# An antibody Fv against a response regulator domain

A phenylalanine stood out from a helix of the target, a response regulatory domain-containing protein from Acidobacteriota. Together with a second phenylalanine beside it, it formed an aromatic patch in a site that also held aliphatic, polar and charged side chains. An antibody Fv was varied against this site one change at a time, and each variant was compared with the best design so far, called the reference. All structures and binding outcomes described here were predicted by computation, and none was measured.

Target sequence: MPHREDATPRIFAFVDDLFFAAKIQETARKLNVKVEFCKAEKDLLDHMKQNGEEKPSLIIFDMNNANAKPLTLIPKLKTKLKKGTSIIGFLSHVQGDLKQKAHEVGCDMVLPRSAFSQNLPQLLRRHGAPEETAG

Starting Fv: VH: QVQLVQSGAEVKKPGASVKVSCKASGYTFTDYLIHWVRQAPGQGLEWMGWIYPGEDLTKYHQNFKDRVTMTRDTSISTAYMELSRLRSDDTAVYYCARDGDDDYLPGLFAYWGQGTTVTVSS VL: DIVMSQSPSSLSASVGDRVTITCKSSQSIYDSDYGGNALAWYQQKPGKSPKLLIYWASKRESGVPDRFSGSGSGTDFTLTISSLQPEDFATYYCQQSYGPITFGQGTKLEIK

Structure prediction before any mutation:
């Protein structure tokens, strides 16, 4: 049985919208990729402490998730995680000001919701640890 | 006032490449996906993929993945689709189309370019 | 890919007729999270780009006349034109966007 290292999530999501949470969960299930959902900074930091401060590969933000306070949290995480972690935000295309702010606070990529949903499998494959090669 | 204006018709030989342009106006070019859809003579519509100009991010249909490249130049609000190693069955009208305004349902093509006829013949 | 099958392939009708075009998907395109079907209908006239008529299976795009209506759910969808006008003779396509975008093969509506 594989085992503790295979269970360590590499991808974290600050997503509370029911549609996008379900999309992420179903896509992750199909690709055998683990995504850990976070409500707040504490959830991410607790995970990192439990895993020897290992940096995630990807953090996904719904920029409309006010409870996660993405405009405040993202710069904190960029400072803490530097270039080892990709931070990707998604939002409605009608939120042009929020798009600009997301880039300013340090998102590595900012996608409209339609592009996010269509690119999601590639994102999870790139950053996840799909099934280990047999052996 | 959203408008997509495509480059003119092309005649190519098998094995060549074609690059079709799509100049956008009337909206913020970097905020919306541009899709490419083609239509062979007397046939239906075939989705080829999309580009998000804001991040230069692309997604290609499996049938075109090895031969298509979608790019853009944001300084002139223009998207490009290049199809390589052309075959006679690539003869079609090629359309660009802007993604819609719905946050949850992608691929609602309210705005289309006028189409670019590409003819591949020996 | 999700296959979209339209029926009939063509039909002839007269101005004033009520016509119905069907579209069947190879799997459900209903999104239970949003309570809607990821289906659109387009009209295309010779030499022209397609024109969006209906989205979310039943919502009419701005500027589309009331005689066009869409219905259906899951795998079975219908476009209805309640009273044909001369400008309605065209080819009609259904399209799904639940998975990678695919279109039906088209239904050609001709004047009788």
């Amino acid at each position: 049985m594989p085992h503790r290292e295979d269970a360590t999530p590499r991808i974290f999501a600050f997503v509370d919208d029911l549609f996008f949470a379900a999309k992420i969960q179903e896509t992750a299930r199909k690709l055998n990729v683990k995504v850990e959902f976070c409500k707040a900074e504490k959830d991410l930091l607790d995970h990192m402490k439990q895993n020897g401060e290992e940096k995630p590969s990807l953090i996904i933000f719904d920029m409309n998730n006010a409870n996660a306070k993405p405009l405040t949290l993202i710069p904190k995480l960029k400072t803490k995680l530097k270039k080892g972690t990709s931070i990707i935000g998604f939002l409605s295309h009608v939120q042009g000001d929020l798009k600009q702010k997301a880039h300013e606070v340090g998102c590595d990529m900012v996608l409209p919701r339609s592009a996010f949903s269509q690119n999601l499998p590639q994102l999870l494959r790139r950053h996840g640890a799909p099934e280990e090669t047999a052996g | 006032q959203v408008q997509l204006v495509q480059s003119g018709a092309e005649v190519k030989k098998p094995g060549a490449s074609v690059k079709v342009s799509c100049k956008a106006s009337g909206y913020t070019f970097t905020d919306y996906l541009i899709h490419w859809v083609r239509q062979a003579p007397g046939q239906g519509l075939e989705w080829m993929g999309w580009i998000y100009p804001g991040e230069d991010l692309t997604k290609y249909h499996q049938n075109f993945k090895d031969r298509v490249t979608m790019t853009r130049d944001t300084s002139i609000s223009t998207a490009y689709m290049e199809l390589s190693r052309l075959r006679s069955d690539d003869t079609a009208v090629y359309y660009c189309a802007r993604d819609g305004d719905d946050d949850y349902l992608p691929g609602l093509f309210a705005y289309w370019g006028q189409g670019t006829t590409v003819t591949v013949s020996s | 890919d999700i296959v979209m099958s339209q029926s009939p392939s063509s039909l002839s009708a007269s101005v004033g007729d009520r016509v119905t075009i069907t579209c069947k998907s190879s799997q459900s395109i209903y999104d239970s999270d949003y309570g809607g079907n990821a289906l659109a209908w387009y009209q295309q006239k010779p030499g022209k780009s397609p024109k969006l008529l209906i989205y979310w299976a039943s919502k009419r795009e701005s500027g589309v006349p009331d005689r066009f209506s869409g219905s259906g759910s899951g795998t079975d969808f219908t476009l209805t034109i309640s009273s044909l006008q001369p400008e309605d003779f065209a080819t009609y396509y259904c399209q799904q966007s639940y998975g990678p975008i695919t279109f039906g093969q088209g239904t050609k509506l001709e004047i009788k």

Fv residues are marked heavy or light and numbered sequentially along each chain, without an antibody numbering scheme.

## The heavy chain around target K99

The first variant carried heavy T30W in CDR-H1, where the threonine had used its backbone to hydrogen-bond to target K99. Against the target, the T30W form was predicted to perform worse than the reference. It could not be placed reliably, so its contacts offered no explanation. A backbone bond needs no particular side chain, but a bulky indole may have disturbed the loop that presented it.

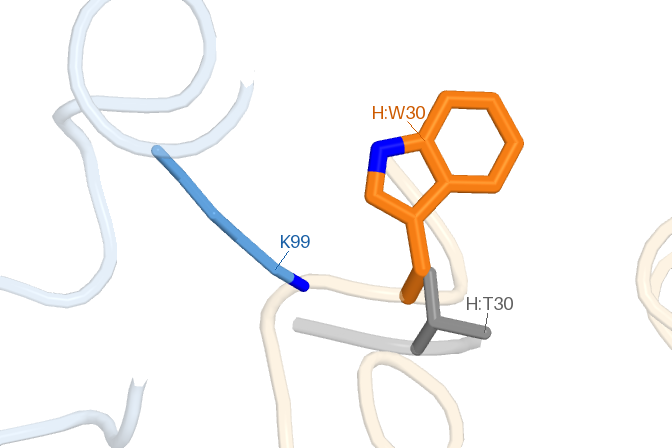
Heavy T30W beside target K99, with the old side chain in gray, the new one in orange and the target in blue. Here and below, any dashes link polar atoms that lie close in one sampled model; the text counts only contacts that most of the models share.

Heavy Y52W, in CDR-H2, replaced a tyrosine that hydrogen-bonded to target K99 and rested against target L111 and P112. Carrying this change, the Fv formed a weaker predicted interaction than the reference. Its binding geometry was uncertain. Tryptophan remains aromatic, but it lacks the hydroxyl and may have fitted the space less well.

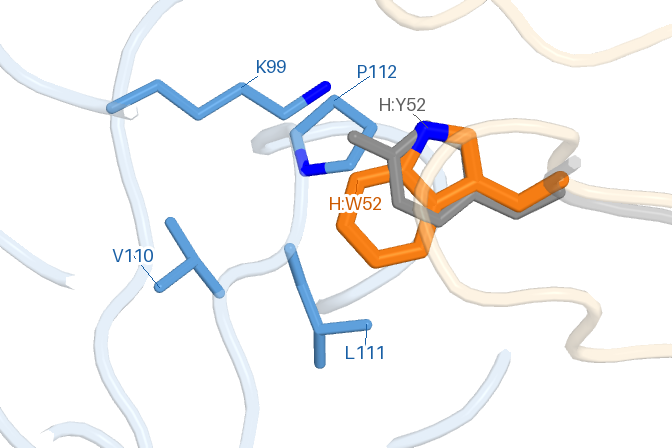
Heavy Y52W with target K99, V110, L111 and P112.

## The phenylalanine helix and the histidines

Light D33S removed a carboxylate from CDR-L1, where the aspartate lay against target F19 and A22. With this change, the complex was predicted to be more stable, and the variant became the reference. The serine contacted target F19 and K23. Elsewhere, heavy P106 gained contact with target S114, while heavy W50 lost contact with target N119. A small, neutral residue probably suited this partly nonpolar surface better than an acid, especially with target E26 nearby.

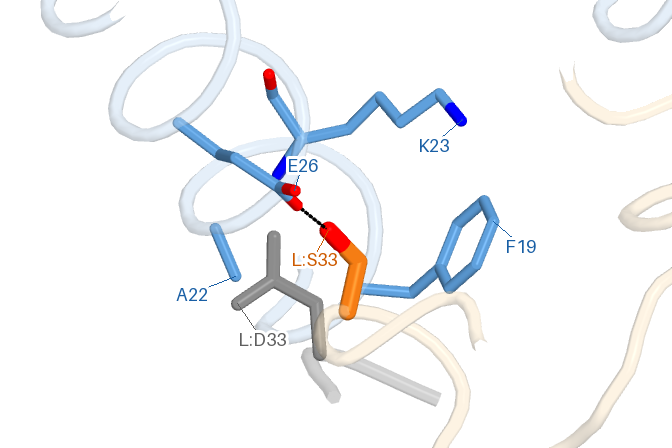
Light D33S with target F19, A22, K23 and E26, the old binder superimposed on the new pose.

Heavy E55I altered a CDR-H2 glutamate that hydrogen-bonded to target H103 and the backbone of target V110, while lying against target M109 and V110. When this change was made, predicted binding fell sharply. No dependable model of the complex emerged. An isoleucine side chain cannot accept hydrogen bonds, which was a likely cost.

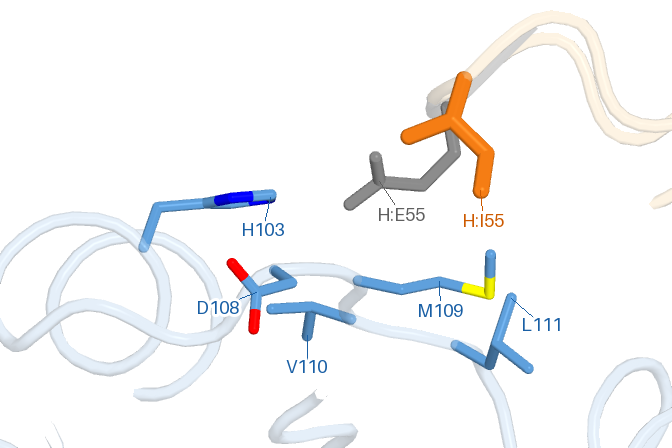
Heavy E55I with target H103, D108, M109, V110 and L111.

Heavy Y32V shortened a CDR-H1 residue that both leaned on target H93 and hydrogen-bonded to it. The change rendered the Fv far less potent in predicted binding, and its position on the target was unresolved. Valine, with neither ring nor hydroxyl, probably could not reproduce either interaction.

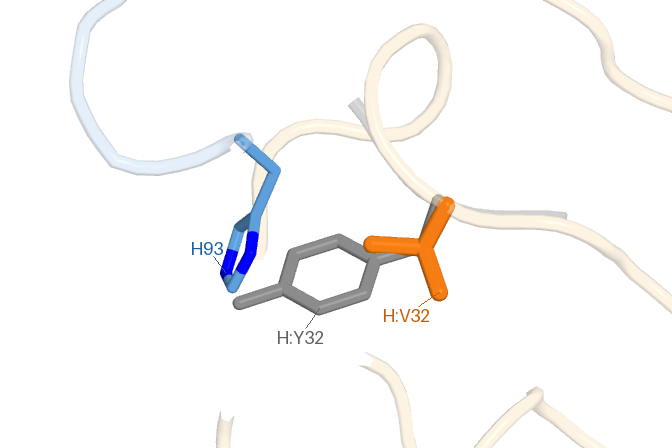
Heavy Y32V beside target H93.

Heavy Y104D placed an acid in CDR-H3, where the tyrosine had nestled against target F19 and F20. This form performed worse than the reference in the prediction. The aspartate made no persistent contact with the target. The hydrogen bond from heavy D103 to target S92 also disappeared, as did the salt bridge from light D31 to target K23. The ring had apparently covered the aromatic patch and helped to steady the surrounding loops.

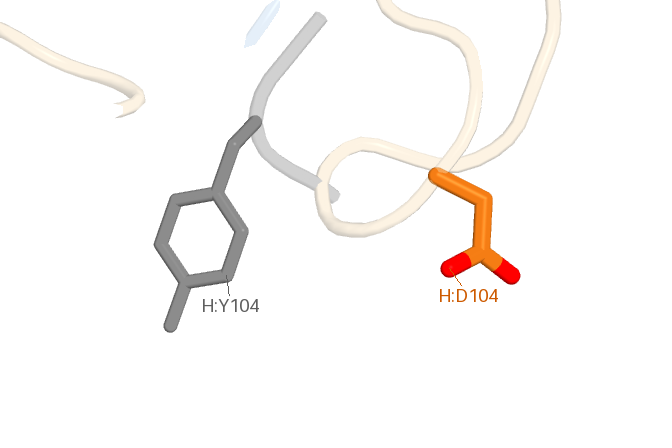
Heavy Y104D, with the old binder superimposed on the new pose.

Light S33R exchanged the serine touching target F19 and K23 for a long, basic side chain. With arginine there, the modelled interaction was far weaker than that of the reference. No trustworthy arrangement was obtained, but crowding or repulsion from target K23 was plausible. Serine had now outranked both an acid and a base, suggesting a preference for a small, uncharged residue.

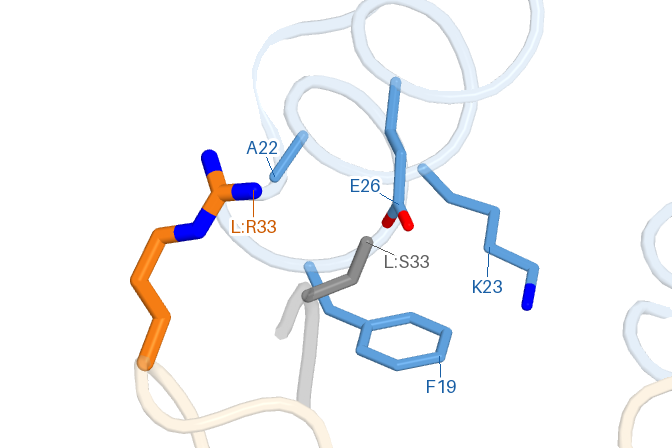
Light S33R laid onto the earlier design's pose, with target F19, A22, K23 and E26.

## CDR-H2 along the target strand

Heavy E55M replaced the glutamate that bonded to target H103 and the V110 backbone and lay along target M109 and V110. Once the Fv acquired methionine, the complex was expected to be far less stable. Its contacts could not be assigned with confidence. Flexible methionine and branched isoleucine had both fared badly, which suggested that the position needed the glutamate's polar end more than nonpolar bulk.

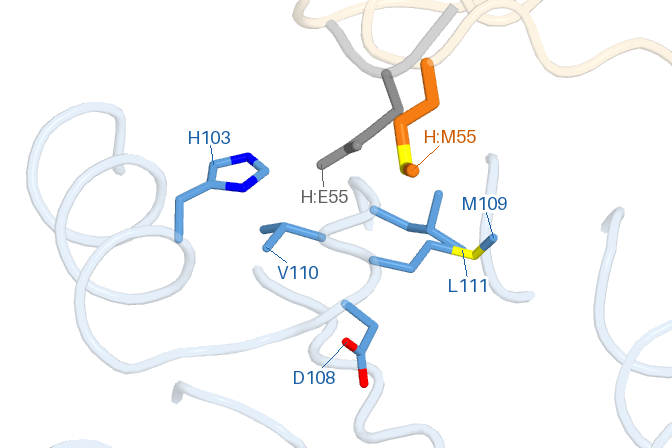
Heavy E55M with target H103, D108, M109, V110 and L111.

Heavy Y52N put a small amide in place of the ring that, in this reference, sat against target L111 and P112. Computed binding dropped steeply, and the model gave no clear placement. Asparagine can form hydrogen bonds, but it probably lacked the reach and nonpolar surface to cover this part of the strand.

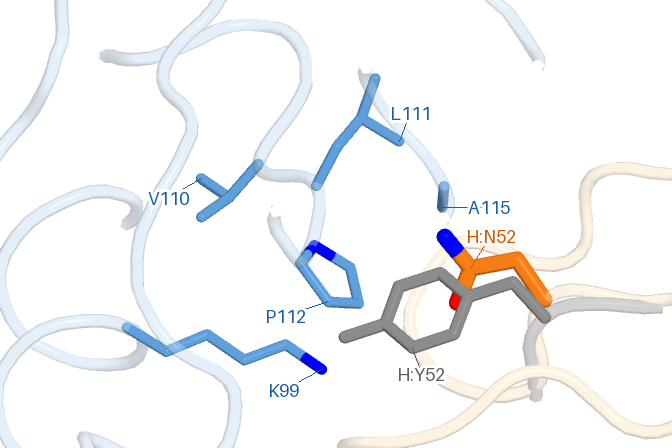
Heavy Y52N with target K99, V110, L111, P112 and A115.

## From target K23 to Q118

Light D31Y replaced the CDR-L1 aspartate that formed a salt bridge with target K23. The change made the Fv far more potent in predicted binding, and it joined light D33S in the new reference. The tyrosine lay against target F19 and hydrogen-bonded to target K23, so it probably helped by adding aromatic contact while keeping a polar link to the lysine.

The heavy chain adjusted too, which may have contributed. Heavy Y52 regained its hydrogen bond to target K99, heavy D101 formed one to target H93, and heavy Y104 settled against target D17. Heavy D103 lost its packing with target S92 and R113 and a hydrogen bond to target H93.

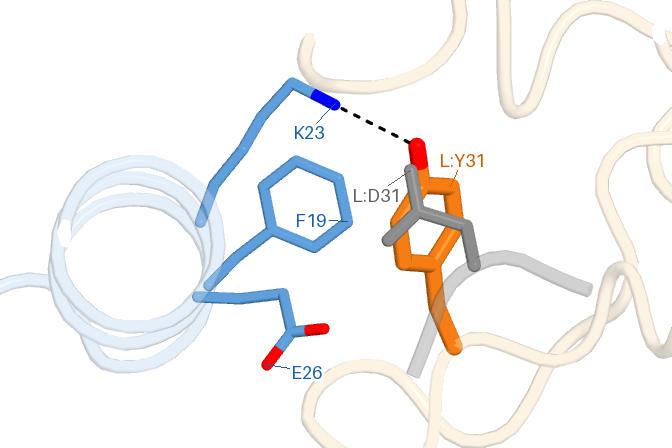
Light D31Y with target F19, K23 and E26.

Heavy Y52L substituted an aliphatic side chain for the tyrosine that bonded to target K99 and covered target L111 and P112. Against the target, this form was computed to perform worse than the reference. Leucine retained only the contact with target P112. Heavy L57 also parted from target L111, and heavy K59 lost its hydrogen bond to the backbone of target Q118. With tryptophan, asparagine and leucine all ranked lower, tyrosine seemed to offer the most suitable combination of ring size and polar tip.

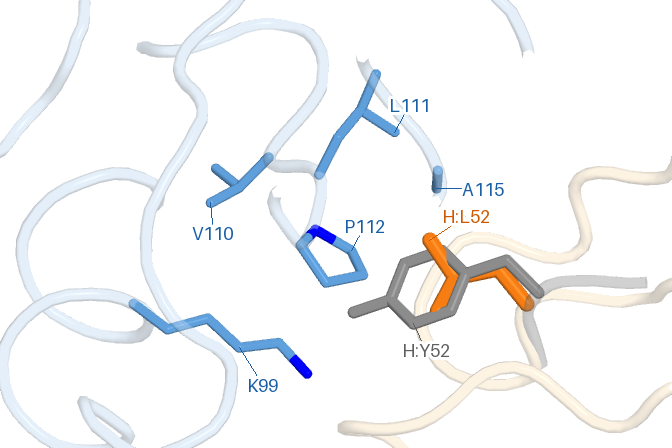
Heavy Y52L with target K99, V110, L111, P112 and A115.

Heavy P106L changed a CDR-H3 proline seated against target S114 and Q118. Carrying leucine, the Fv formed a far weaker predicted interaction. The new residue touched target S114 but no longer Q118. Heavy D101 lost its bond to target H93, while heavy D103 regained contact with target R113. Proline restricts the backbone and may have held the loop in a shape that matched the site.

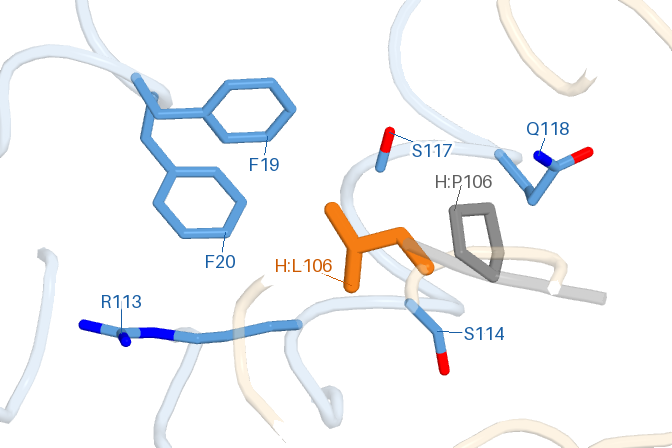
Heavy P106L with target F19, F20, R113, S114, S117 and Q118.

Light I101T, in CDR-L3, replaced an isoleucine that only grazed target Q118. With threonine, the complex was predicted to be about as stable as before, and the reference was kept. The threonine had no lasting target contact. Heavy L57 gained contact with target M109, and heavy W50 lost contact with target A115. The position probably lay too near the edge of the interface for this change to matter much.

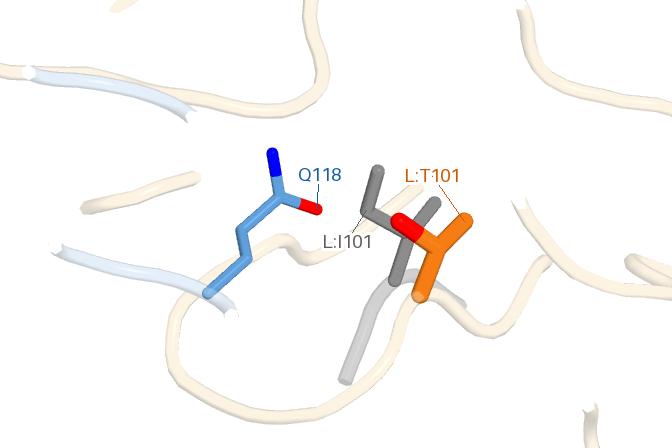
Light I101T beside target Q118.

Heavy L33D introduced a charge where a CDR-H1 leucine met target A115. Predicted binding went down by a large margin. The aspartate formed a hydrogen bond to target S114, but the contact with A115 vanished, along with the bond from heavy E55 to target H103. The new bond probably could not repay these losses and the cost of stripping water from a carboxylate.

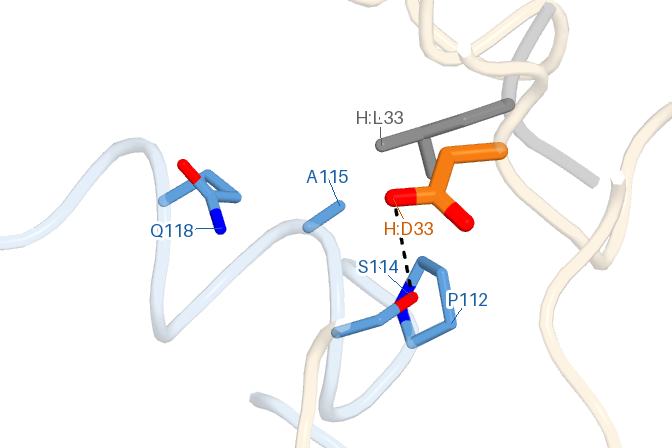
Heavy L33D with target P112, S114, A115 and Q118.

## The interface as a whole

The best design carried light D31Y + light D33S. Its predicted binding was far better than that of the starting Fv, and its interface was modelled with confidence.

Final Fv: VH: QVQLVQSGAEVKKPGASVKVSCKASGYTFTDYLIHWVRQAPGQGLEWMGWIYPGEDLTKYHQNFKDRVTMTRDTSISTAYMELSRLRSDDTAVYYCARDGDDDYLPGLFAYWGQGTTVTVSS VL: DIVMSQSPSSLSASVGDRVTITCKSSQSIYYSSYGGNALAWYQQKPGKSPKLLIYWASKRESGVPDRFSGSGSGTDFTLTISSLQPEDFATYYCQQSYGPITFGQGTKLEIK

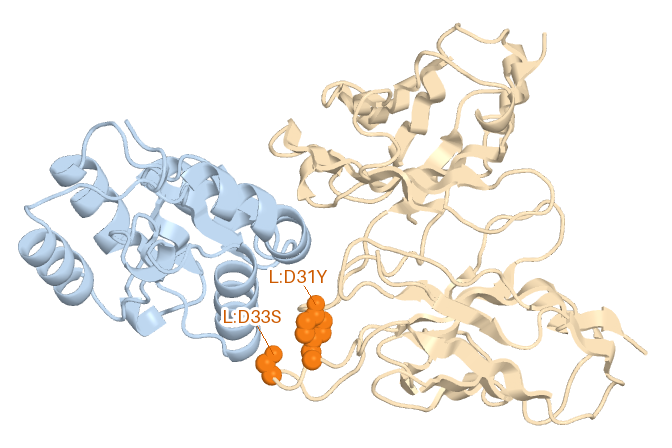
The final complex, with the target in pale blue, the Fv in pale orange and the side chains that differ from the start as orange spheres.

The predictions favored aromatic cover for the target's phenylalanines, with light Y31, light Y34 and heavy Y104 gathered around target F19. They also favored a small, neutral residue at light position 33. Along the target strand, they preferred tyrosine at heavy 52, which reached target K99, L111 and P112, and glutamate at heavy 55, which bonded to target H103 and the V110 backbone. Elsewhere they favored tyrosine at heavy 32 against target H93, nonpolar leucine at heavy 33 against target A115, and proline at heavy 106. Heavy D31, W50 and D99 made polar contacts with target K99, Q118 and S114, respectively, but were never varied. Light position 101 tolerated threonine.

By the same predictions, a binder should avoid aspartate at heavy 33 and 104, charge at light 33, a bulky ring at heavy 30, nonpolar replacements for heavy E55, and smaller side chains in place of the heavy-chain interface tyrosines.